A minibinder against aphid odorant binding protein 7

The starting design is a 93-residue minibinder that lays its β-strands and adjoining loops across a largely helical surface of odorant binding protein 7 from aphids (Aphididae). All structures and binding effects described here are computed, not measured, and may be mistaken.

Target sequence: MNMLPATVLLAVVAATILKDSDAYLSEEAIKKTQKMLKNVCSKKHSVEEEVFTDIKKGIFPENNNNIKCYFACNFKTMQMVNQKGILDKKMFKDKMTMLAPPNVLAILLPPIEQCIGNDKDTEICQSSYNFIKCAHRVDPKSLEFLPL

Starting design: MITLEELSKGILYFKDKDGNTVASAYSVGGGLIFVDPDEHYYQYDANTKKNTDLHTDEVIIIETFEEHLEYMKEVISEKLGVEFDDITMELRV

Here is the predicted structure of the unmutated complex.
Amino acid sequence: MNMLPATVLLAVVAATILKDSDAYLSEEAIKKTQKMLKNVCSKKHSVEEEVFTDIKKGIFPENNNNIKCYFACNFKTMQMVNQKGILDKKMFKDKMTMLAPPNVLAILLPPIEQCIGNDKDTEICQSSYNFIKCAHRVDPKSLEFLPL
Amino acid sequence: MITLEELSKGILYFKDKDGNTVASAYSVGGGLIFVDPDEHYYQYDANTKKNTDLHTDEVIIIETFEEHLEYMKEVISEKLGVEFDDITMELRV
């Protein structure tokens, strides 16, 4: 049996552990990321502030394509949409596992598990919005981390 | 020289000659976000060498992290009209 040298294995494990222990975002980096997402995505999809206020209250207009595509832009920018243009549960879960502090990840995992993959034939703006509505139903706190 | 590993631990601030923060960069797991002086956003992926302008979706290839650091300083120099060598970097962990 050909085994990797112990030195190489230890270096790979150590690098992985260091990245995982230092990988999740600080509070400042989370705020910068939210600001980045809102800046980038609201320039691409114009959303009135009243709509963001409504979303924070759990009010989800169905005739506003701009808010739907705004959320799709958020997910695409964070690399959670696969090459087929579908919101991907594994990519979403992997990204949040890497970036979210443990207390935030505990809030986000249930909606990721329950709400992604239920409407794969739906266009990405609508399917992203369906995820947001579903995530609110699972736990309203999950929406507190969105760039609203 | 700041390394990619060091940058993964904090936020890189670009300073002008007066010590003012004029731009920043930080890691988002698998990518480096650059915020230029106009709050224009770019994402660099060291594995694919792709630097994406997040507003236009335009991509250029930047072969090394060192070249990416130089690119970020060049963007700052061009946008502010300041000398490339007057731009300093401060990593805040």
């Amino acid at each position: 049996m050909n085994m990797l040298p112990a030195t190489v294995l230890l270096a790979v494990v150590a690098a992985t552990i260091l990245k995982d222990s230092d990988a999740y975002l600080s509070e400042e980096a989370i705020k910068k990321t939210q600001k980045m997402l809102k800046n980038v995505c609201s320039k691409k999809h114009s959303v009135e502030e009243e709509v963001f206020t409504d979303i924070k209250k759990g009010i989800f207009p169905e005739n506003n394509n701009n808010i739907k595509c705004y959320f799709a832009c958020n997910f695409k920018t964070m690399q959670m949409v696969n090459q087929k243009g579908i919101l991907d549960k594994k990519m979403f879960k992997d990204k949040m596992t890497m970036l979210a502090p443990p207390n935030v990840l505990a809030i986000l995992l249930p909606p990721i598990e329950q709400c992604i993959g239920n409407d794969k034939d739906t266009e990405i703006c609508q399917s992203s919005y369906n995820f947001i509505k579903c995530a609110h139903r699972v736990d309203p706190k999950s929406l507190e981390f969105l760039p609203l | 020289m700041i390394t990619l590993e060091e940058l993964s631990k904090g936020i890189l601030y670009f300073k002008d000659k007066d010590g003012n923060t004029v731009a920043s960069a930080y890691s988002v797991g698998g990518g480096l976000i650059f915020v230029d002086p106009d709050e224009h956003y770019y994402q660099y992926d060291a594995n694919t060498k792709k630097n994406t302008d997040l507003h236009t979706d335009e991509v250029i290839i930047i072969e090394t992290f060192e070249e990416h650091l130089e690119y970020m300083k060049e963007v700052i120099s061009e946008k502010l009209g300041v000398e490339f060598d007057d731009i300093t970097m401060e990593l805040r962990v």

Binder residues I33, Y41, L54 and H55 cover a mostly nonpolar patch around target M36 and V40. Binder Y13, S24 and Y26 form hydrogen bonds along the stretch holding target E28, K32 and T33, while binder E39 and D57 pair with target K35 and K44. Each variant is built on the best design so far, called the reference, and compared with it.

The first variant combines S24D and H40Q. Binder S24 hydrogen-bonds to target K32, while H40 has no steady partner. The modelled interaction gets stronger, and both replacements enter the reference. D24 forms a salt bridge with target K32, and Q40 only grazes target K43. Charge pairing is the likely source of the gain, although the replacements are not tested separately.

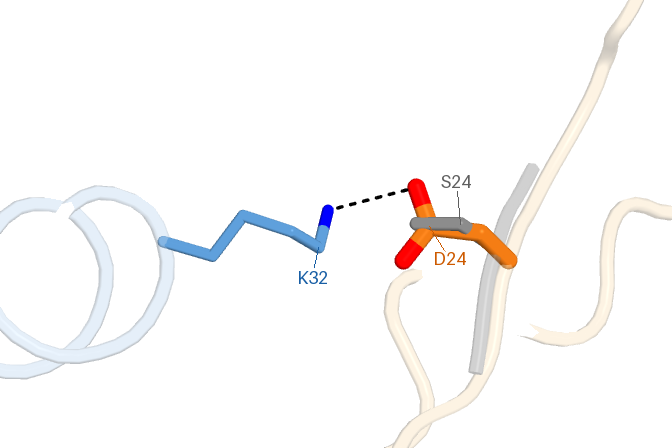
S24D beside target K32, with the old side chain in gray, the new one in orange and the target residue in blue. Dashes in these pictures mark polar contacts in a single prediction; the discussion ignores those that don't recur across predictions.

I33L and Y41Q alter two binder strand residues that rest on target M36, with Y41 also covering target N39 and V40. This variant ranks far lower and is discarded. No reliable bound arrangement emerges, so its contacts cannot be read. Exchanging a broad ring for a flexible amide may undermine the nonpolar patch, but the reshaped side chain at position 33 could also contribute.

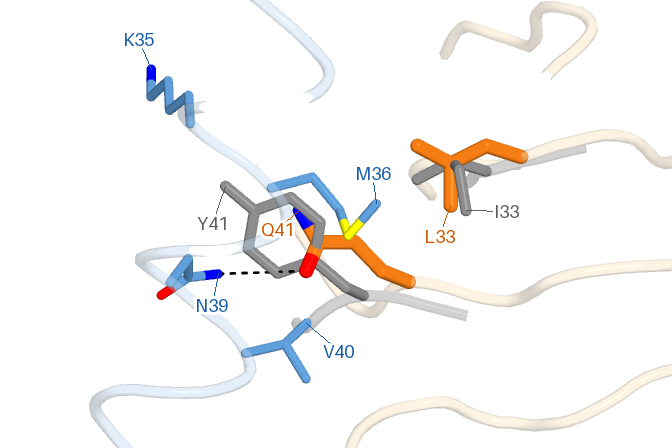
Y41Q and I33L with target K35, M36, N39 and V40.

In the next variant, Y41F removes the hydroxyl from the same tyrosine, and G29P replaces a strand glycine whose backbone hydrogen-bonds to target K95. The pair is predicted to be strongly deleterious. F41 keeps the tyrosine's packing partners, whereas P29 loses the hydrogen bond and lies against target M98 and L99. Proline, which lacks an amide hydrogen and fits poorly in strands, is the likelier cause.

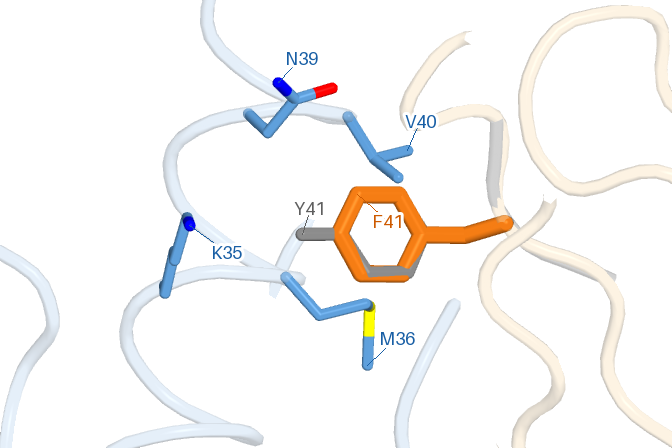
Y41F with target K35, M36, N39 and V40.

Y41V shortens the side chain over target M36, N39 and V40, while D57W replaces the salt-bridge partner of target K44. The result scores far below the reference. V41 no longer reaches target N39, and W57 leans on the lysine without balancing its charge. Reduced coverage and the lost ion pair are both plausible costs.

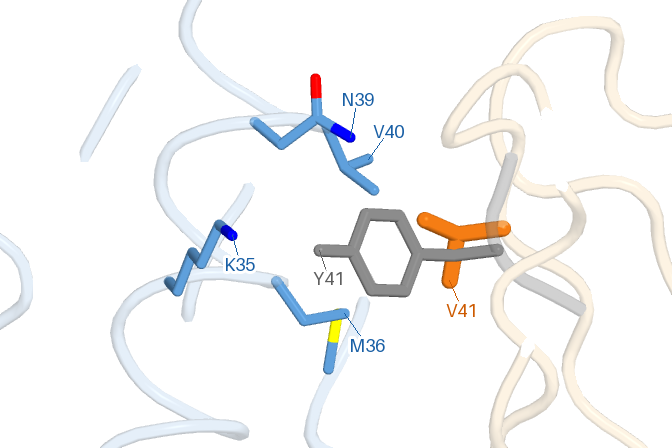
Y41V with target K35, M36, N39 and V40.

G29N and E39D change the glycine bonded to target K95 and the loop glutamate paired with target K35. Together they are predicted to weaken binding greatly. Both interactions vanish, as does the hydrogen bond from binder Y13 to target E28, and the new side chains merely brush the target. With proline and asparagine both appearing in poor variants, position 29 may need glycine's small size or backbone freedom.

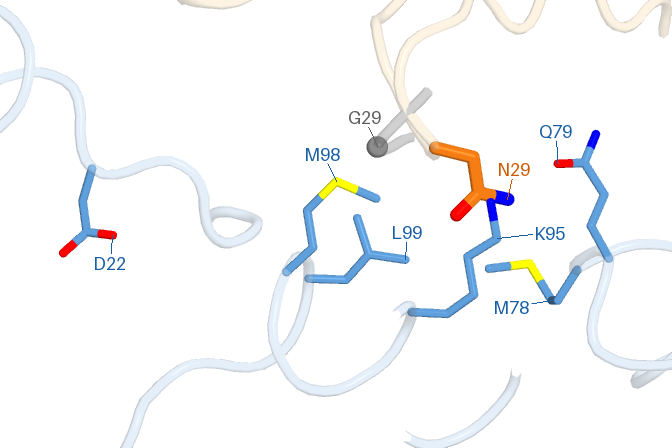
G29N among target D22, M78, Q79, K95, M98 and L99.

D24W and H55W put tryptophans in place of the aspartate paired with target K32 and the loop histidine lying on target V40 and K43. The modelled interaction gets weaker. W24 retains only packing against the lysine, and W55 touches target N39 and K43 but leaves V40. Giving up the salt bridge probably matters, and the larger ring may also fit less well at position 55.

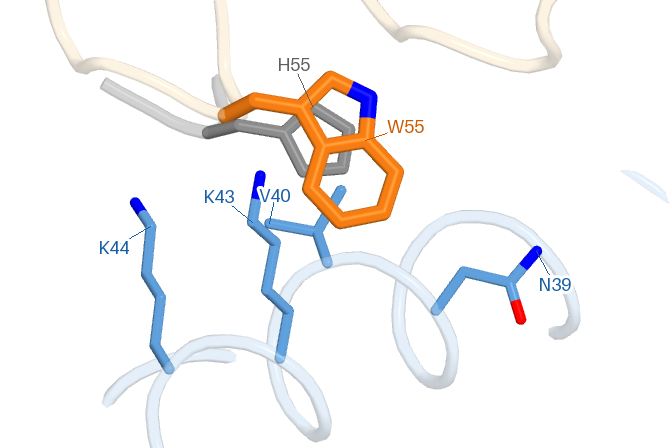
H55W with target N39, V40, K43 and K44.

Two loop replacements follow, G30S and L54G. Binder G30 skims target M98, while L54 sits against target V40 and T77 and hydrogen-bonds through its backbone to target K44. The variant falls far below the reference, with no dependable placement on the target. Removing the leucine plausibly costs nonpolar contact and loosens the loop, though the serine may share responsibility.

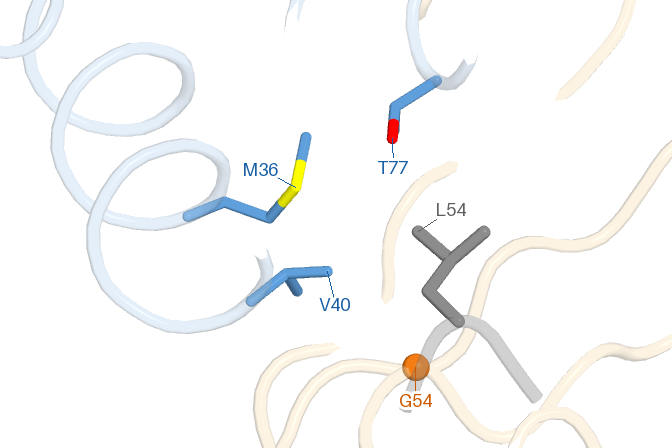
L54G with target M36, V40 and T77.

Y26L comes with I33F. Binder Y26 lies along target A29 and K32 and hydrogen-bonds to target T33, while I33 meets target M36. The combination is predicted to be neutral and is not kept. L26 touches only target A29, but F33 extends to target T77, which binder L54 no longer contacts. Losses and gains may cancel, or both positions may simply be tolerant.

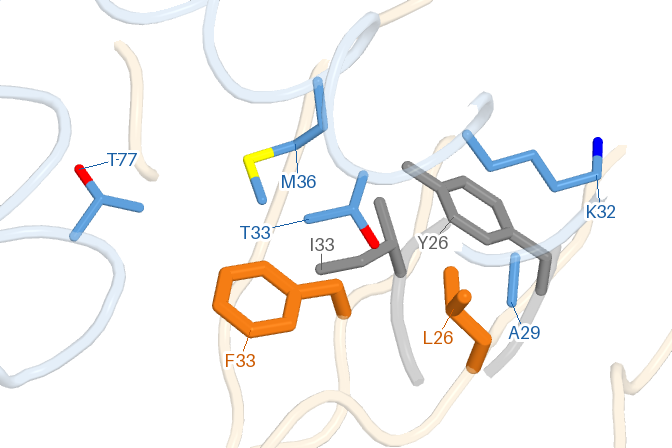
Y26L and I33F with target A29, K32, T33, M36 and T77.

Q43L and H55F replace a glutamine at the fringe of target T77 and Q79 and the histidine on target V40 and K43. The ranking hardly moves, so the reference stands. L43 settles against target Q79 and F55 adds target N39, while binder I33 loses touch with target M36. Packing appears to be redistributed without net benefit.

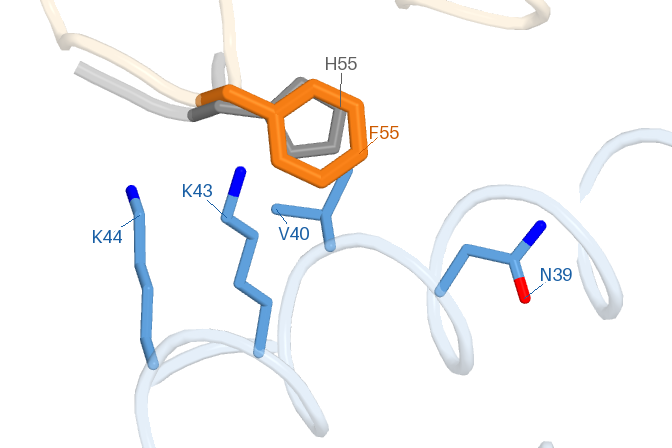
H55F with target N39, V40, K43 and K44.

H55F is then paired with P37I, which replaces a strand proline that has no lasting target contact. This variant is predicted to strengthen binding and becomes the reference, carrying both replacements forward. F55 again spans target N39, V40 and K43. I37 makes no steady contact, yet binder I11, D24 and Y26 gain packing on target A29, K32 and T33, respectively. Since the previous F55 variant was neutral, removing the proline may help the sheet settle, but that replacement is not tested alone.

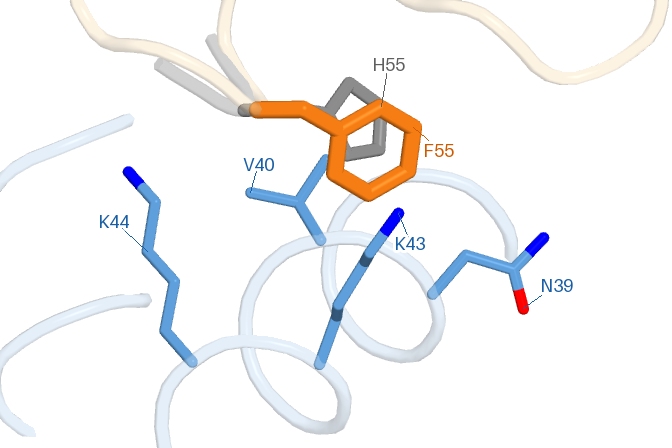
H55F, here accompanying P37I, with target N39, V40, K43 and K44.

F55N exchanges the ring on target N39, V40 and K43 for a small amide, and T64S alters a loop residue with no regular target partner. The variant scores about level with the reference and is not adopted. N55 makes only glancing contact with target V40 and K43, and S64 still has no partner. This suggests that the ring's packing is dispensable.

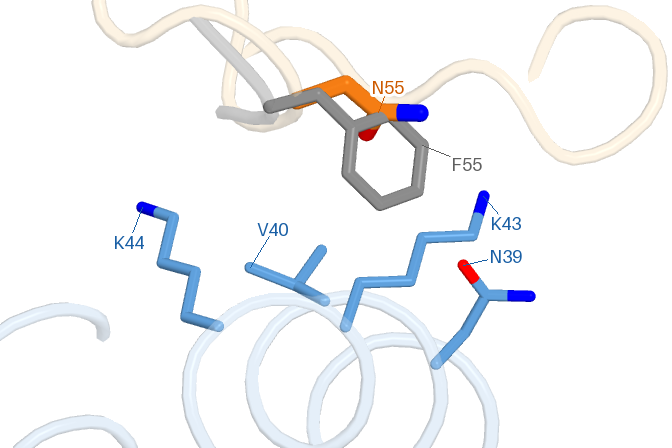
F55N with target N39, V40, K43 and K44.

Y13L and V28F affect the tyrosine hydrogen-bonded to target E28 and a valine resting on target L25 and M78. Predicted binding is essentially unchanged, and the reference stays. L13 loses contact, though binder R92 now pairs with target E28. F28 additionally reaches target T33, K95 and L99, while binder F34 parts from target M78. These exchanges may offset one another.

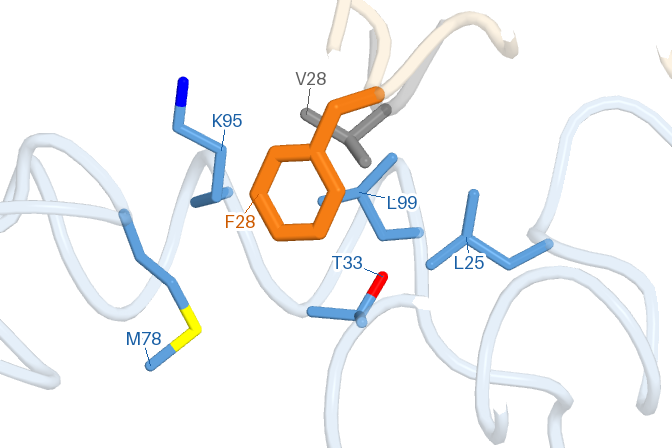
V28F among target L25, T33, M78, K95 and L99.

V28L changes the same valine, alongside S27D at a serine that lightly touches target L25. This pair ranks lower. L28 adds target L99, but binder F34 and Y26 lose packing on target M78 and T33, respectively. Because a larger residue at position 28 was tolerated before, suspicion falls on D27, which leaves a charge near the nonpolar target L25.

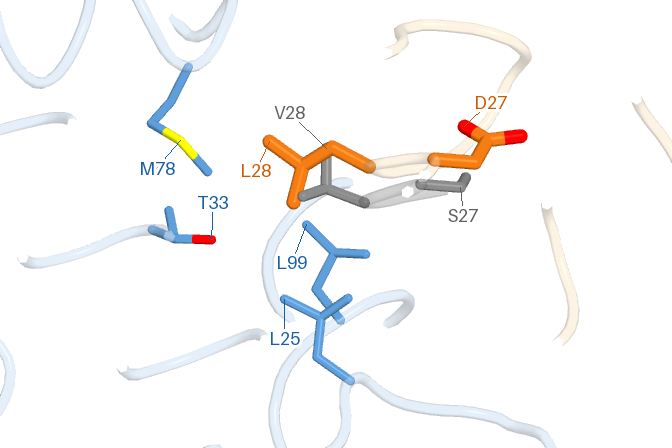
V28L and S27D with target L25, T33, M78 and L99.

E6D shortens a helix residue without steady target contact, and Y13V replaces the hydrogen-bond partner of target E28. The predicted effect is neutral, and neither is retained. Neither new residue engages the target. Binder R92 again pairs with target E28, possibly compensating, although it also approaches the like charge of target K32.

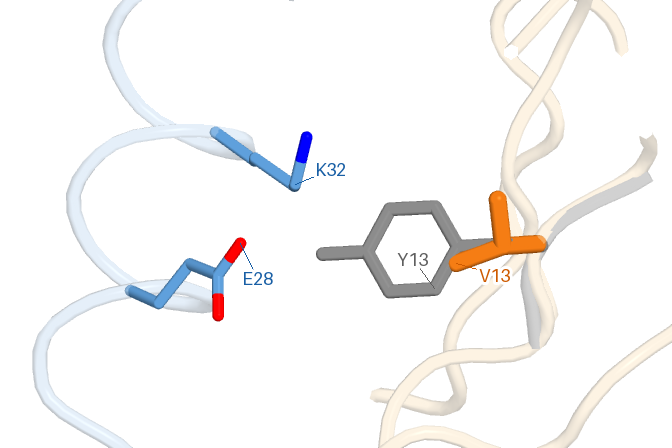
Y13V with target E28 and K32.

Y26F removes the hydroxyl from the tyrosine bonded to target T33, and E39D shortens the acid paired with target K35. The modelled interaction is about as strong as before, leaving the reference in place. F26 lies against target K32, T33 and M36, and D39 keeps the salt bridge. The tyrosine's hydrogen bonds thus seem replaceable, and the tolerance of E39D here points toward G29N in the earlier loss.

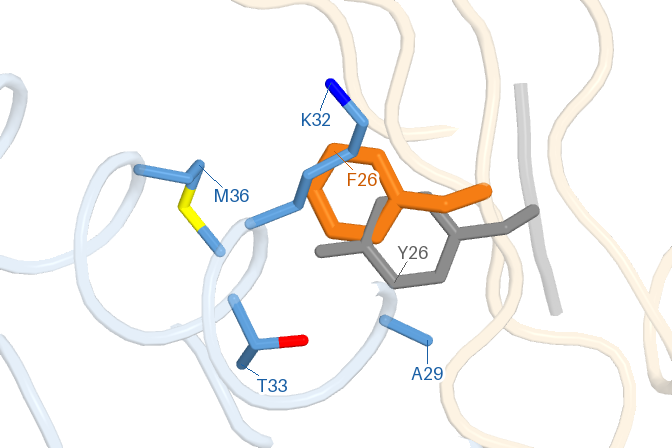
Y26F with target A29, K32, T33 and M36.

The best design carries S24D, P37I, H40Q and H55F. It ranks far above the start, and its interface is predicted with confidence.

Final design: MITLEELSKGILYFKDKDGNTVADAYSVGGGLIFVDIDEQYYQYDANTKKNTDLFTDEVIIIETFEEHLEYMKEVISEKLGVEFDDITMELRV

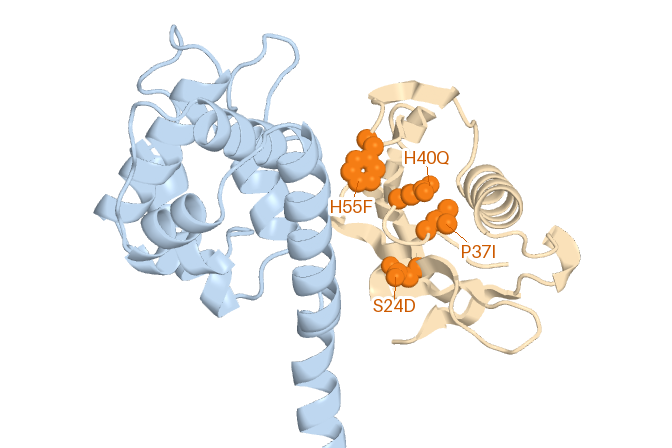
The final complex, with the target in pale blue, the binder in pale orange and side chains that differ from the start as orange spheres.

For this target, the predictions favor nonpolar cover over M36, V40, T77 and M78, supplied by binder F34, an aromatic ring at position 41 and leucine at 54. Around it they favor acidic side chains at binder positions 24, 39 and 57, facing target K32, K35 and K44. Glycine at 29 and isoleucine in place of proline at 37 appear to suit the binder's backbone, while positions 13, 26, 28 and 55 accept some variation. Because the replacements come in pairs, these assignments remain inferences. The predictions argue against shrinking binder residues 41 or 54, trading salt bridges for tryptophan bulk, replacing the glycines at 29 and 30, or placing an acid beside target L25.